User: How does this nanobody sit on its target, a Mor transcription activator family protein from Sphingobacteriaceae?

Target: MPVSKIKSNIEIINELKSTGALKSLVQCGLFPAKVVYHREIYFYVDAKVEAGEKKSHAVREAAIQFNIDERNIYRILKSFSSKFLYIYE

Starting design: QVQLQESGGGLVQAGGSLRLSCAASGSIDSIIYMGWYRQAPGKQRELVAHSTNFPPPNYADSVKGRFTISRDNAKNTVYLQMNSLKPEDTAVYYCNAIIINSGYTARNYWGQGTQVTVSS

Predicted complex (target, then binder):
């Protein structure tokens, strides 16, 4: 029987990092390098909000720090927080 | 647990140089942001320099061309090379970092500060 779980994209990316697979997939060209960049933006905002900053303020700071517009940051946050059914065999 | 430890502050003559270090230790997955702030007596804390892993570092206008931030990821350490120091650079310099721990929790950390004094 296949095993299924509901996981967010950030959880899957963290699993790949914990095994060393994320680095390998990026180096061999199967994963775009931007996945690593976007993961860092996600965690930057998360840490600021956890410290008590308003999300909109944390996003504005991230836009400056990562030289990316705020609209793209909101897309990254939504994408990495999205949950999908994953089937493992 | 993660800790930041700053070093490298001191007294220097105008025109001189100092190198500040901030080392992170503990259960670290990655350091995603490191920066330096400073606070002079009677003034607000201000950003000096900061770096992520990807875009070029950012600097305050008052230090551009004189200060360089760099990182040694193998040592979990950030450096601030301060050249052509001026008396107006006198301040307590604070290290700030956002660090993902081994449990994939991101937190904001501050060092205790290191004094830099530039004599005329």
């Amino acid at each position: 029987m296949p095993v299924s779980k509901i996981k967010s994209n950030i959880e899957i990316i963290n699993e790949l990092k914990s095994t060393g697979a994320l680095k390998s997939l990026v180096q061999c060209g199967l994963f775009p390098a931007k996945v690593v960049y976007h993961r860092e933006i996600y965690f930057y905002v998360d840490a600021k909000v956890e410290a008590g900053e308003k999300k909109s303020h944390a996003v504005r700071e991230a836009a400056i720090q990562f030289n990316i517009d705020e609209r793209n940051i909101y897309r990254i946050l939504k994408s990495f927080s999205s949950k999908f059914l994953y089937i493992y065999e | 647990q993660v800790q930041l430890q700053e070093s490298g502050g001191g007294l220097v003559q105008a025109g001189g140089s100092l190198r500040l270090s901030c080392a992170a230790s503990g259960s670290i997955d990655s350091i995603i942001y490191m920066g330096w702030y400073r606070q002079a007596p009677g003034k607000q804390r201000e950003l000096v320099a900061h770096s992520t892993n990807f875009p070029p570092p950012n600097y305050a206008d008052s230090v551009k061309g004189r200060f360089t931030i760099s990182r040694d990821n193998a040592k979990n350490t950030v450096y601030l090379q301060m050249n052509s120091l001026k008396p107006e650079d006198t301040a307590v310099y604070y290290c700030n970092a956002i660090i993902i721990n081994s449990g994939y929790t991101a937190r904001n950390y501050w060092g205790q500060g290191t004094q830099v004094t530039v004599s005329s």

Model: Every structure and outcome here is computed, with nothing measured at the bench. Numbering is sequential along each chain, not by an antibody scheme.

The binder's loops cover a largely helical surface. In CDR1, Asp29 forms salt bridges with target Lys17 and Arg39, while Ile32 lies against target Glu40, Phe43 and Tyr44. CDR2 meets target Val36, Tyr37, Glu40, Gln65 and Phe66. CDR3 follows the target from Phe43 to Glu50, and its Tyr104 reaches target Asn14 and Ser18. Each trial alters the template, meaning the best design so far.

User: What happens with phenylalanine in place of Tyr104?

Model: Predicted affinity is about the same, and the template stays. The ring still rests on target Asn14 and Ser18 but loses the hydrogen bond to the Ser18 backbone, which suggests that bond contributes little.

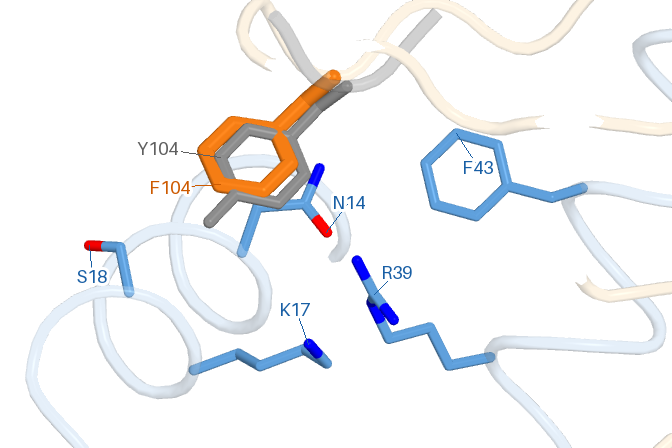
Phenylalanine (orange) in place of Tyr104 (gray), with target residues in blue, including Asn14, Lys17 and Ser18. These views use one predicted model apiece and draw its polar contacts as dashes; the text goes by what most predictions agree on, which may be fewer bonds.

User: And methionine in place of Asn58, with asparagine in place of Ala106?

Model: The pair scores below the template and is dropped. Asn58 only grazes target Ile64 and Gln65, while Ala106 sits against target Phe43. The variant has no reliable pose. A larger, polar side chain may suit that aromatic surface poorly, but either swap could be responsible.

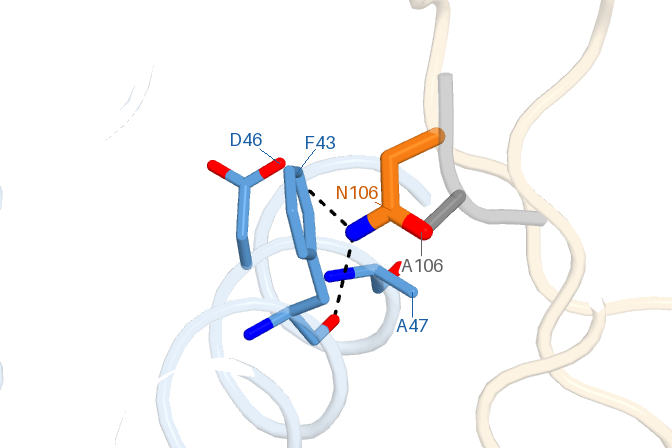
Asparagine in place of Ala106, near target Phe43, Asp46 and Ala47.

User: Valine in place of Ile32?

Model: It scores level with the template, so isoleucine stays. Valine, one carbon smaller, keeps target Glu40 and Tyr44 but no longer reaches Phe43, an apparently tolerable loss.

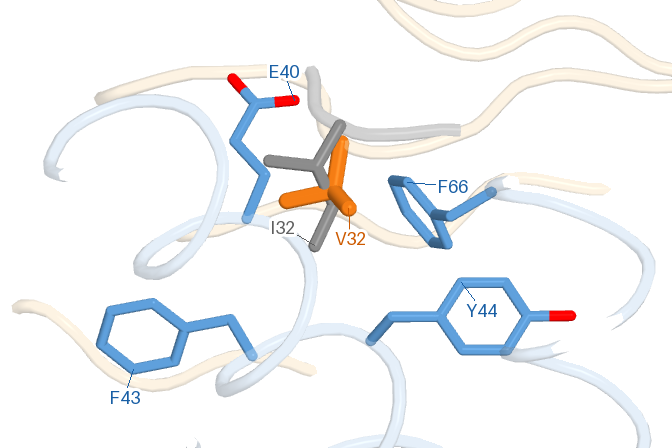
Valine in place of Ile32, with target Glu40, Phe43 and Tyr44.

User: What about serine in place of Thr52 and alanine in place of Phe54?

Model: Together they are predicted to destabilize the complex, and neither is kept. Serine gains a hydrogen bond to target Gln65 but loses threonine's contact with Phe66. Alanine touches only target Tyr37, where phenylalanine also covers Val36 and Glu40. Binder Tyr33 loses target Gln65 too. Reduced packing is a plausible cause, though the cost cannot be divided between the swaps.

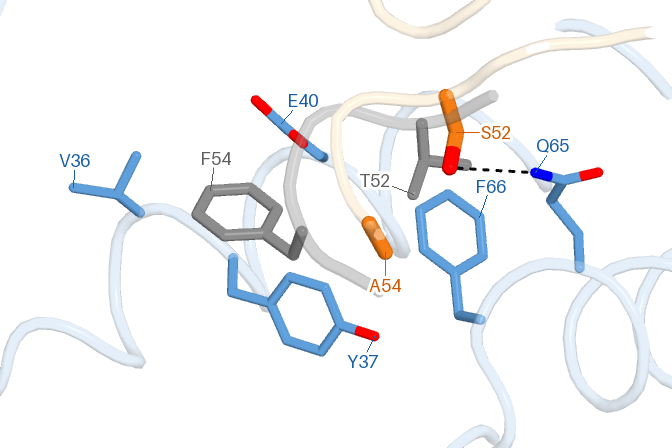
Serine in place of Thr52 and alanine in place of Phe54, with target Val36, Tyr37, Glu40, Gln65 and Phe66.

User: Arginine in place of Ser102?

Model: Predicted affinity is higher, and Arg102 enters the template. Neither side chain makes a lasting contact with the target, so the contacts do not explain the gain.

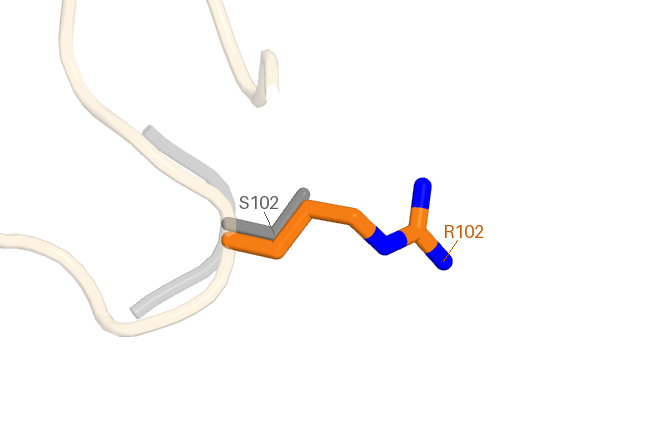
Arginine in place of Ser102, with no target residue close enough to draw.

User: On that template, how does phenylalanine in place of Tyr104 fare?

Model: Predicted affinity again hardly moves, and tyrosine stays. Both rings lie against target Asn14 and Ser18, so the hydroxyl looks dispensable.

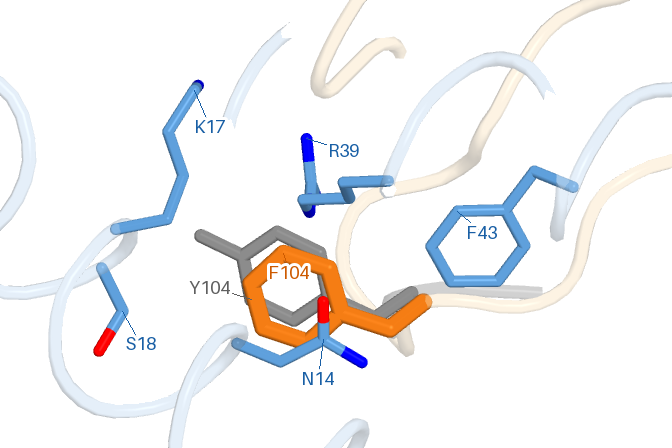
Phenylalanine in place of Tyr104, beside target Asn14, Lys17 and Ser18.

User: Phenylalanine in place of Ile32?

Model: This is a far poorer predicted binder and is set aside. Isoleucine fits against target Glu40, Phe43 and Tyr44, whereas the variant cannot be placed with confidence. Since valine is tolerated, the likely problem is a rigid ring too bulky for the space.

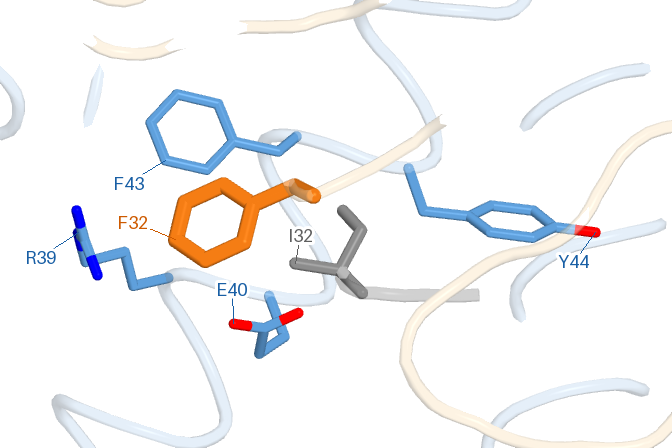
Phenylalanine in place of Ile32, with target Arg39, Glu40, Phe43 and Tyr44.

User: What does valine in place of Ile98 do?

Model: It roughly matches the template in silico and is not adopted. Valine keeps target Tyr44 and Ala47 but loses Lys48. Meanwhile binder Asn96 and Asn108 gain hydrogen bonds to that lysine, and Asn108 settles against target Ala51, which may compensate.

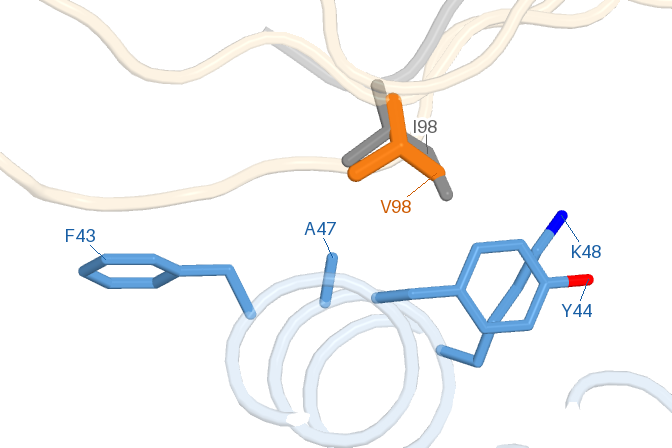
Valine in place of Ile98, with target Tyr44, Ala47 and Lys48.

User: And histidine in place of Ile98?

Model: It scores far below the template, which keeps isoleucine. The contacts with target Tyr44, Ala47 and Lys48 give way to an uncertain pose. That patch offers a ring, a methyl group and lysine's hydrocarbon stem, which probably suit a branched aliphatic side chain better than a polar ring.

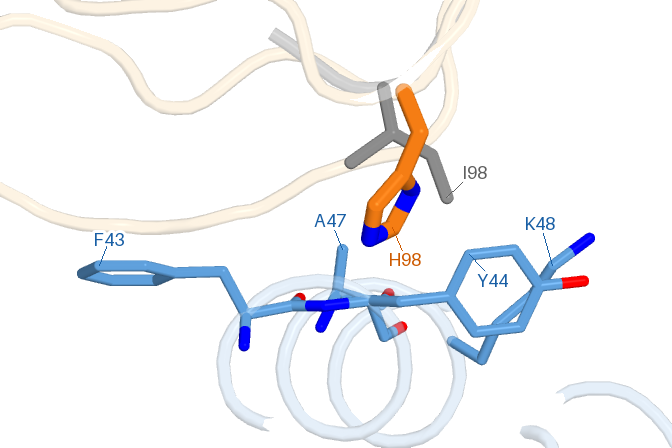
Histidine in place of Ile98, laid onto the earlier design's pose, with target Tyr44, Ala47 and Lys48.

User: Histidine in place of Asn58?

Model: Predicted affinity is essentially unchanged, and asparagine stays. Asn58 just brushes target Gln65, and histidine has no stable contact, so that touch seems unimportant.

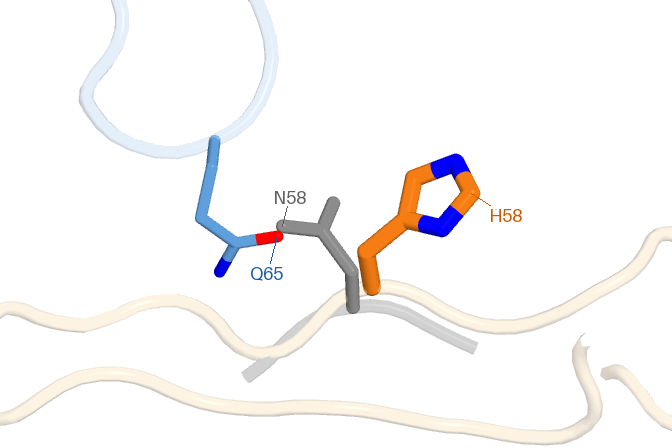
Histidine in place of Asn58, near target Gln65.

User: Alanine in place of Asn58?

Model: This swap underperforms in silico and is dropped. Alanine also loses the light touch on target Gln65, but histidine does so without penalty, so the contacts do not account for the difference. Size or polarity may matter to the binder's own local structure.

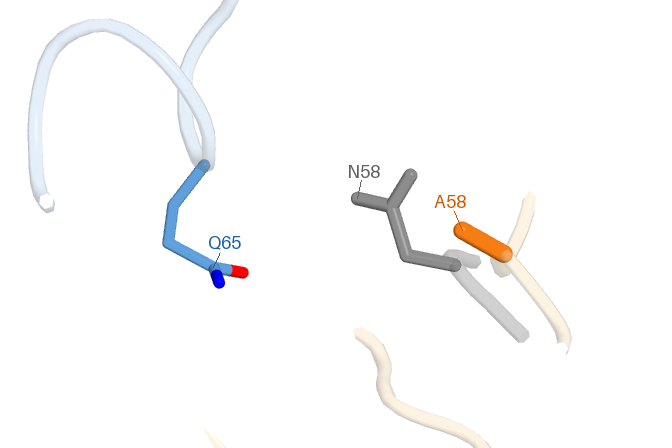
Alanine in place of Asn58, near target Gln65.

User: How about valine in place of Ile100, with valine in place of Asn108?

Model: The pair is predicted to stabilize the complex, and both join Arg102 in the template. Val100 keeps isoleucine's contact with target Phe43. Where Asn108 only skims target Ala47, Lys48 and Ala51, Val108 nestles against both alanines, and binder Ala106 also gains Ala47. A nonpolar side chain plausibly suits those methyl groups, though this trial isolates neither swap.

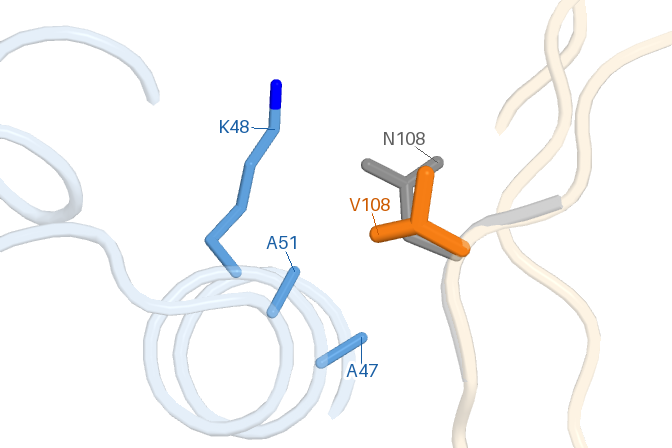
Valine in place of Asn108, with target Ala47, Lys48 and Ala51.

User: Leucine in place of Asp29?

Model: Predicted affinity is lower, so aspartate stays. Leucine leans on target Lys17 and Ser18 but cannot form the salt bridges to Lys17 and Arg39. Binder Ser30 gains a hydrogen bond to target Arg39, and binder Tyr104 trades target Ser18 for Glu15. These contacts apparently cannot replace a negative charge between two positive ones.

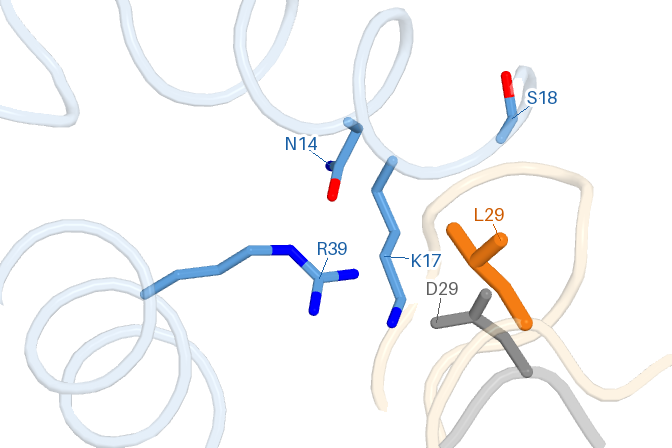
Leucine in place of Asp29, with target Lys17, Ser18 and Arg39.

User: Tyrosine in place of Thr52, together with phenylalanine in place of Tyr104?

Model: This is a better predicted binder, and both swaps are carried forward. Tyr52 keeps target Gln65 and Phe66 and adds Tyr44, while Phe104 keeps target Asn14 but loses Ser18. Elsewhere, binder Asp29 gains a backbone hydrogen bond with target Lys17, binder Pro55 gains contact with target Phe66, and binder His50 loses its hydrogen bond and packing with target Gln65.

The swap at 104 is neutral alone on earlier templates, so a ring at 52 spanning two target aromatics is the likelier source of the gain. That remains an inference, since Tyr52 is not tried alone.

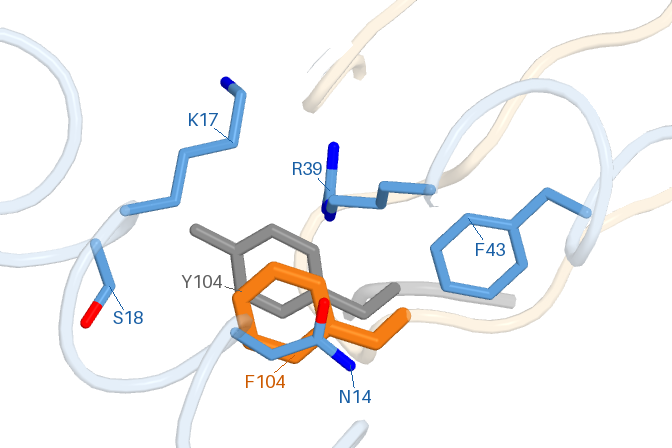
Phenylalanine in place of Tyr104, with target Asn14, Lys17 and Ser18.

User: Isoleucine in place of Phe54?

Model: It scores about even with the template, and phenylalanine stays. Isoleucine holds target Tyr37 but gives up Val36 and Glu40, while binder Pro55 picks up Tyr37. An aromatic ring therefore seems optional here.

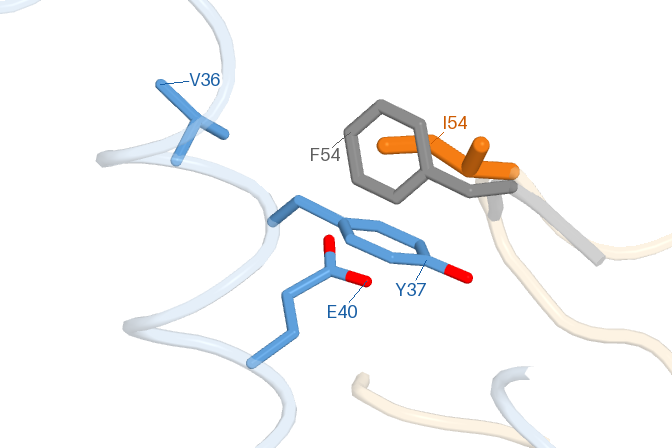
Isoleucine in place of Phe54, with target Val36, Tyr37 and Glu40.

User: What about leucine in place of Pro55 and phenylalanine in place of Val100?

Model: They are predicted to destabilize the complex severely, and the template stands. Pro55 rests on target Phe66 and Val100 on target Phe43, but no dependable pose emerges for the variant. Losing proline may loosen CDR2, or the new ring may crowd Phe43; the trial cannot separate these possibilities.

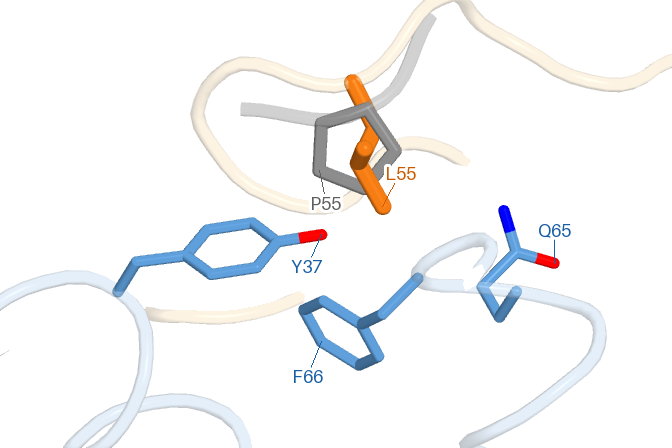
Leucine in place of Pro55, laid onto the earlier design's pose, with target Tyr37, Gln65 and Phe66.

User: Leucine in place of Phe54, with arginine in place of Ile98?

Model: Predicted affinity is far lower, and neither is kept. In the template, Phe54 covers target Val36, Tyr37 and Glu40, and Ile98 covers target Tyr44, Ala47 and Lys48. The variant's placement is too uncertain to read contacts from. Arginine is the stronger suspect, as it brings a long, positive side chain near that lysine at a position that also rejects histidine, but leucine may contribute.

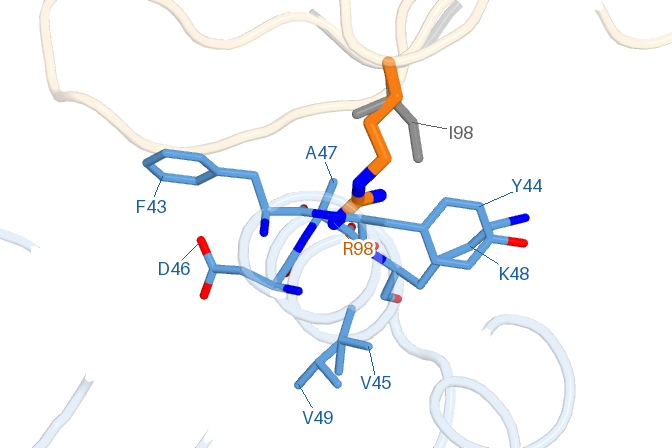
Arginine in place of Ile98, laid onto the earlier design's pose, with target Tyr44, Ala47 and Lys48.

User: Which design is best overall?

Model: The current template, which scores far above the start: QVQLQESGGGLVQAGGSLRLSCAASGSIDSIIYMGWYRQAPGKQRELVAHSYNFPPPNYADSVKGRFTISRDNAKNTVYLQMNSLKPEDTAVYYCNAIIVNRGFTARVYWGQGTQVTVSS

It carries Tyr52, Val100, Arg102, Phe104 and Val108, and its interface is predicted with confidence.

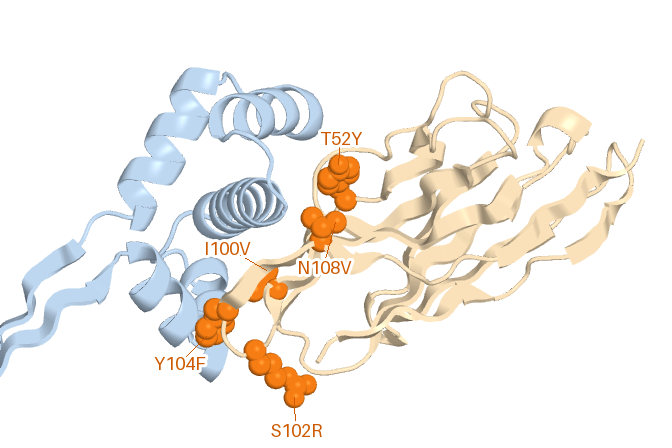
The whole final complex, with the target pale blue, the binder pale orange and side chains that differ from the start as orange spheres.

User: What does this target want from a binder?

Model: The predictions favor compact, nonpolar side chains along the target helix bearing Phe43, Tyr44 and Ala47, supplied by binder Ile32, Ile98, Val100, Ala106 and Val108. Valine also serves at 32 or 98. Beside this core, the favored design sets Tyr52 against target Tyr44, Gln65 and Phe66, Pro55 against target Phe66, and a sizeable hydrophobic residue at 54 against target Tyr37.

Polar partners complete the interface. Binder Asp29 pairs with target Lys17 and Arg39. Binder Asn53 hydrogen bonds to target Glu40 and binder Arg107 pairs with target Glu50, though no swap probes either. At binder position 104 either tyrosine or phenylalanine serves, at 58 asparagine or histidine, and at 102 arginine is favored for reasons the contacts do not show.

The predictions argue against a bulky ring at 32, histidine and probably arginine at 98, trading the charge at 29 for leucine, and alanine at 58. From paired swaps alone, they also caution against shrinking 52 and 54 together, replacing Pro55, and putting a ring at 100 or a larger polar residue at 106.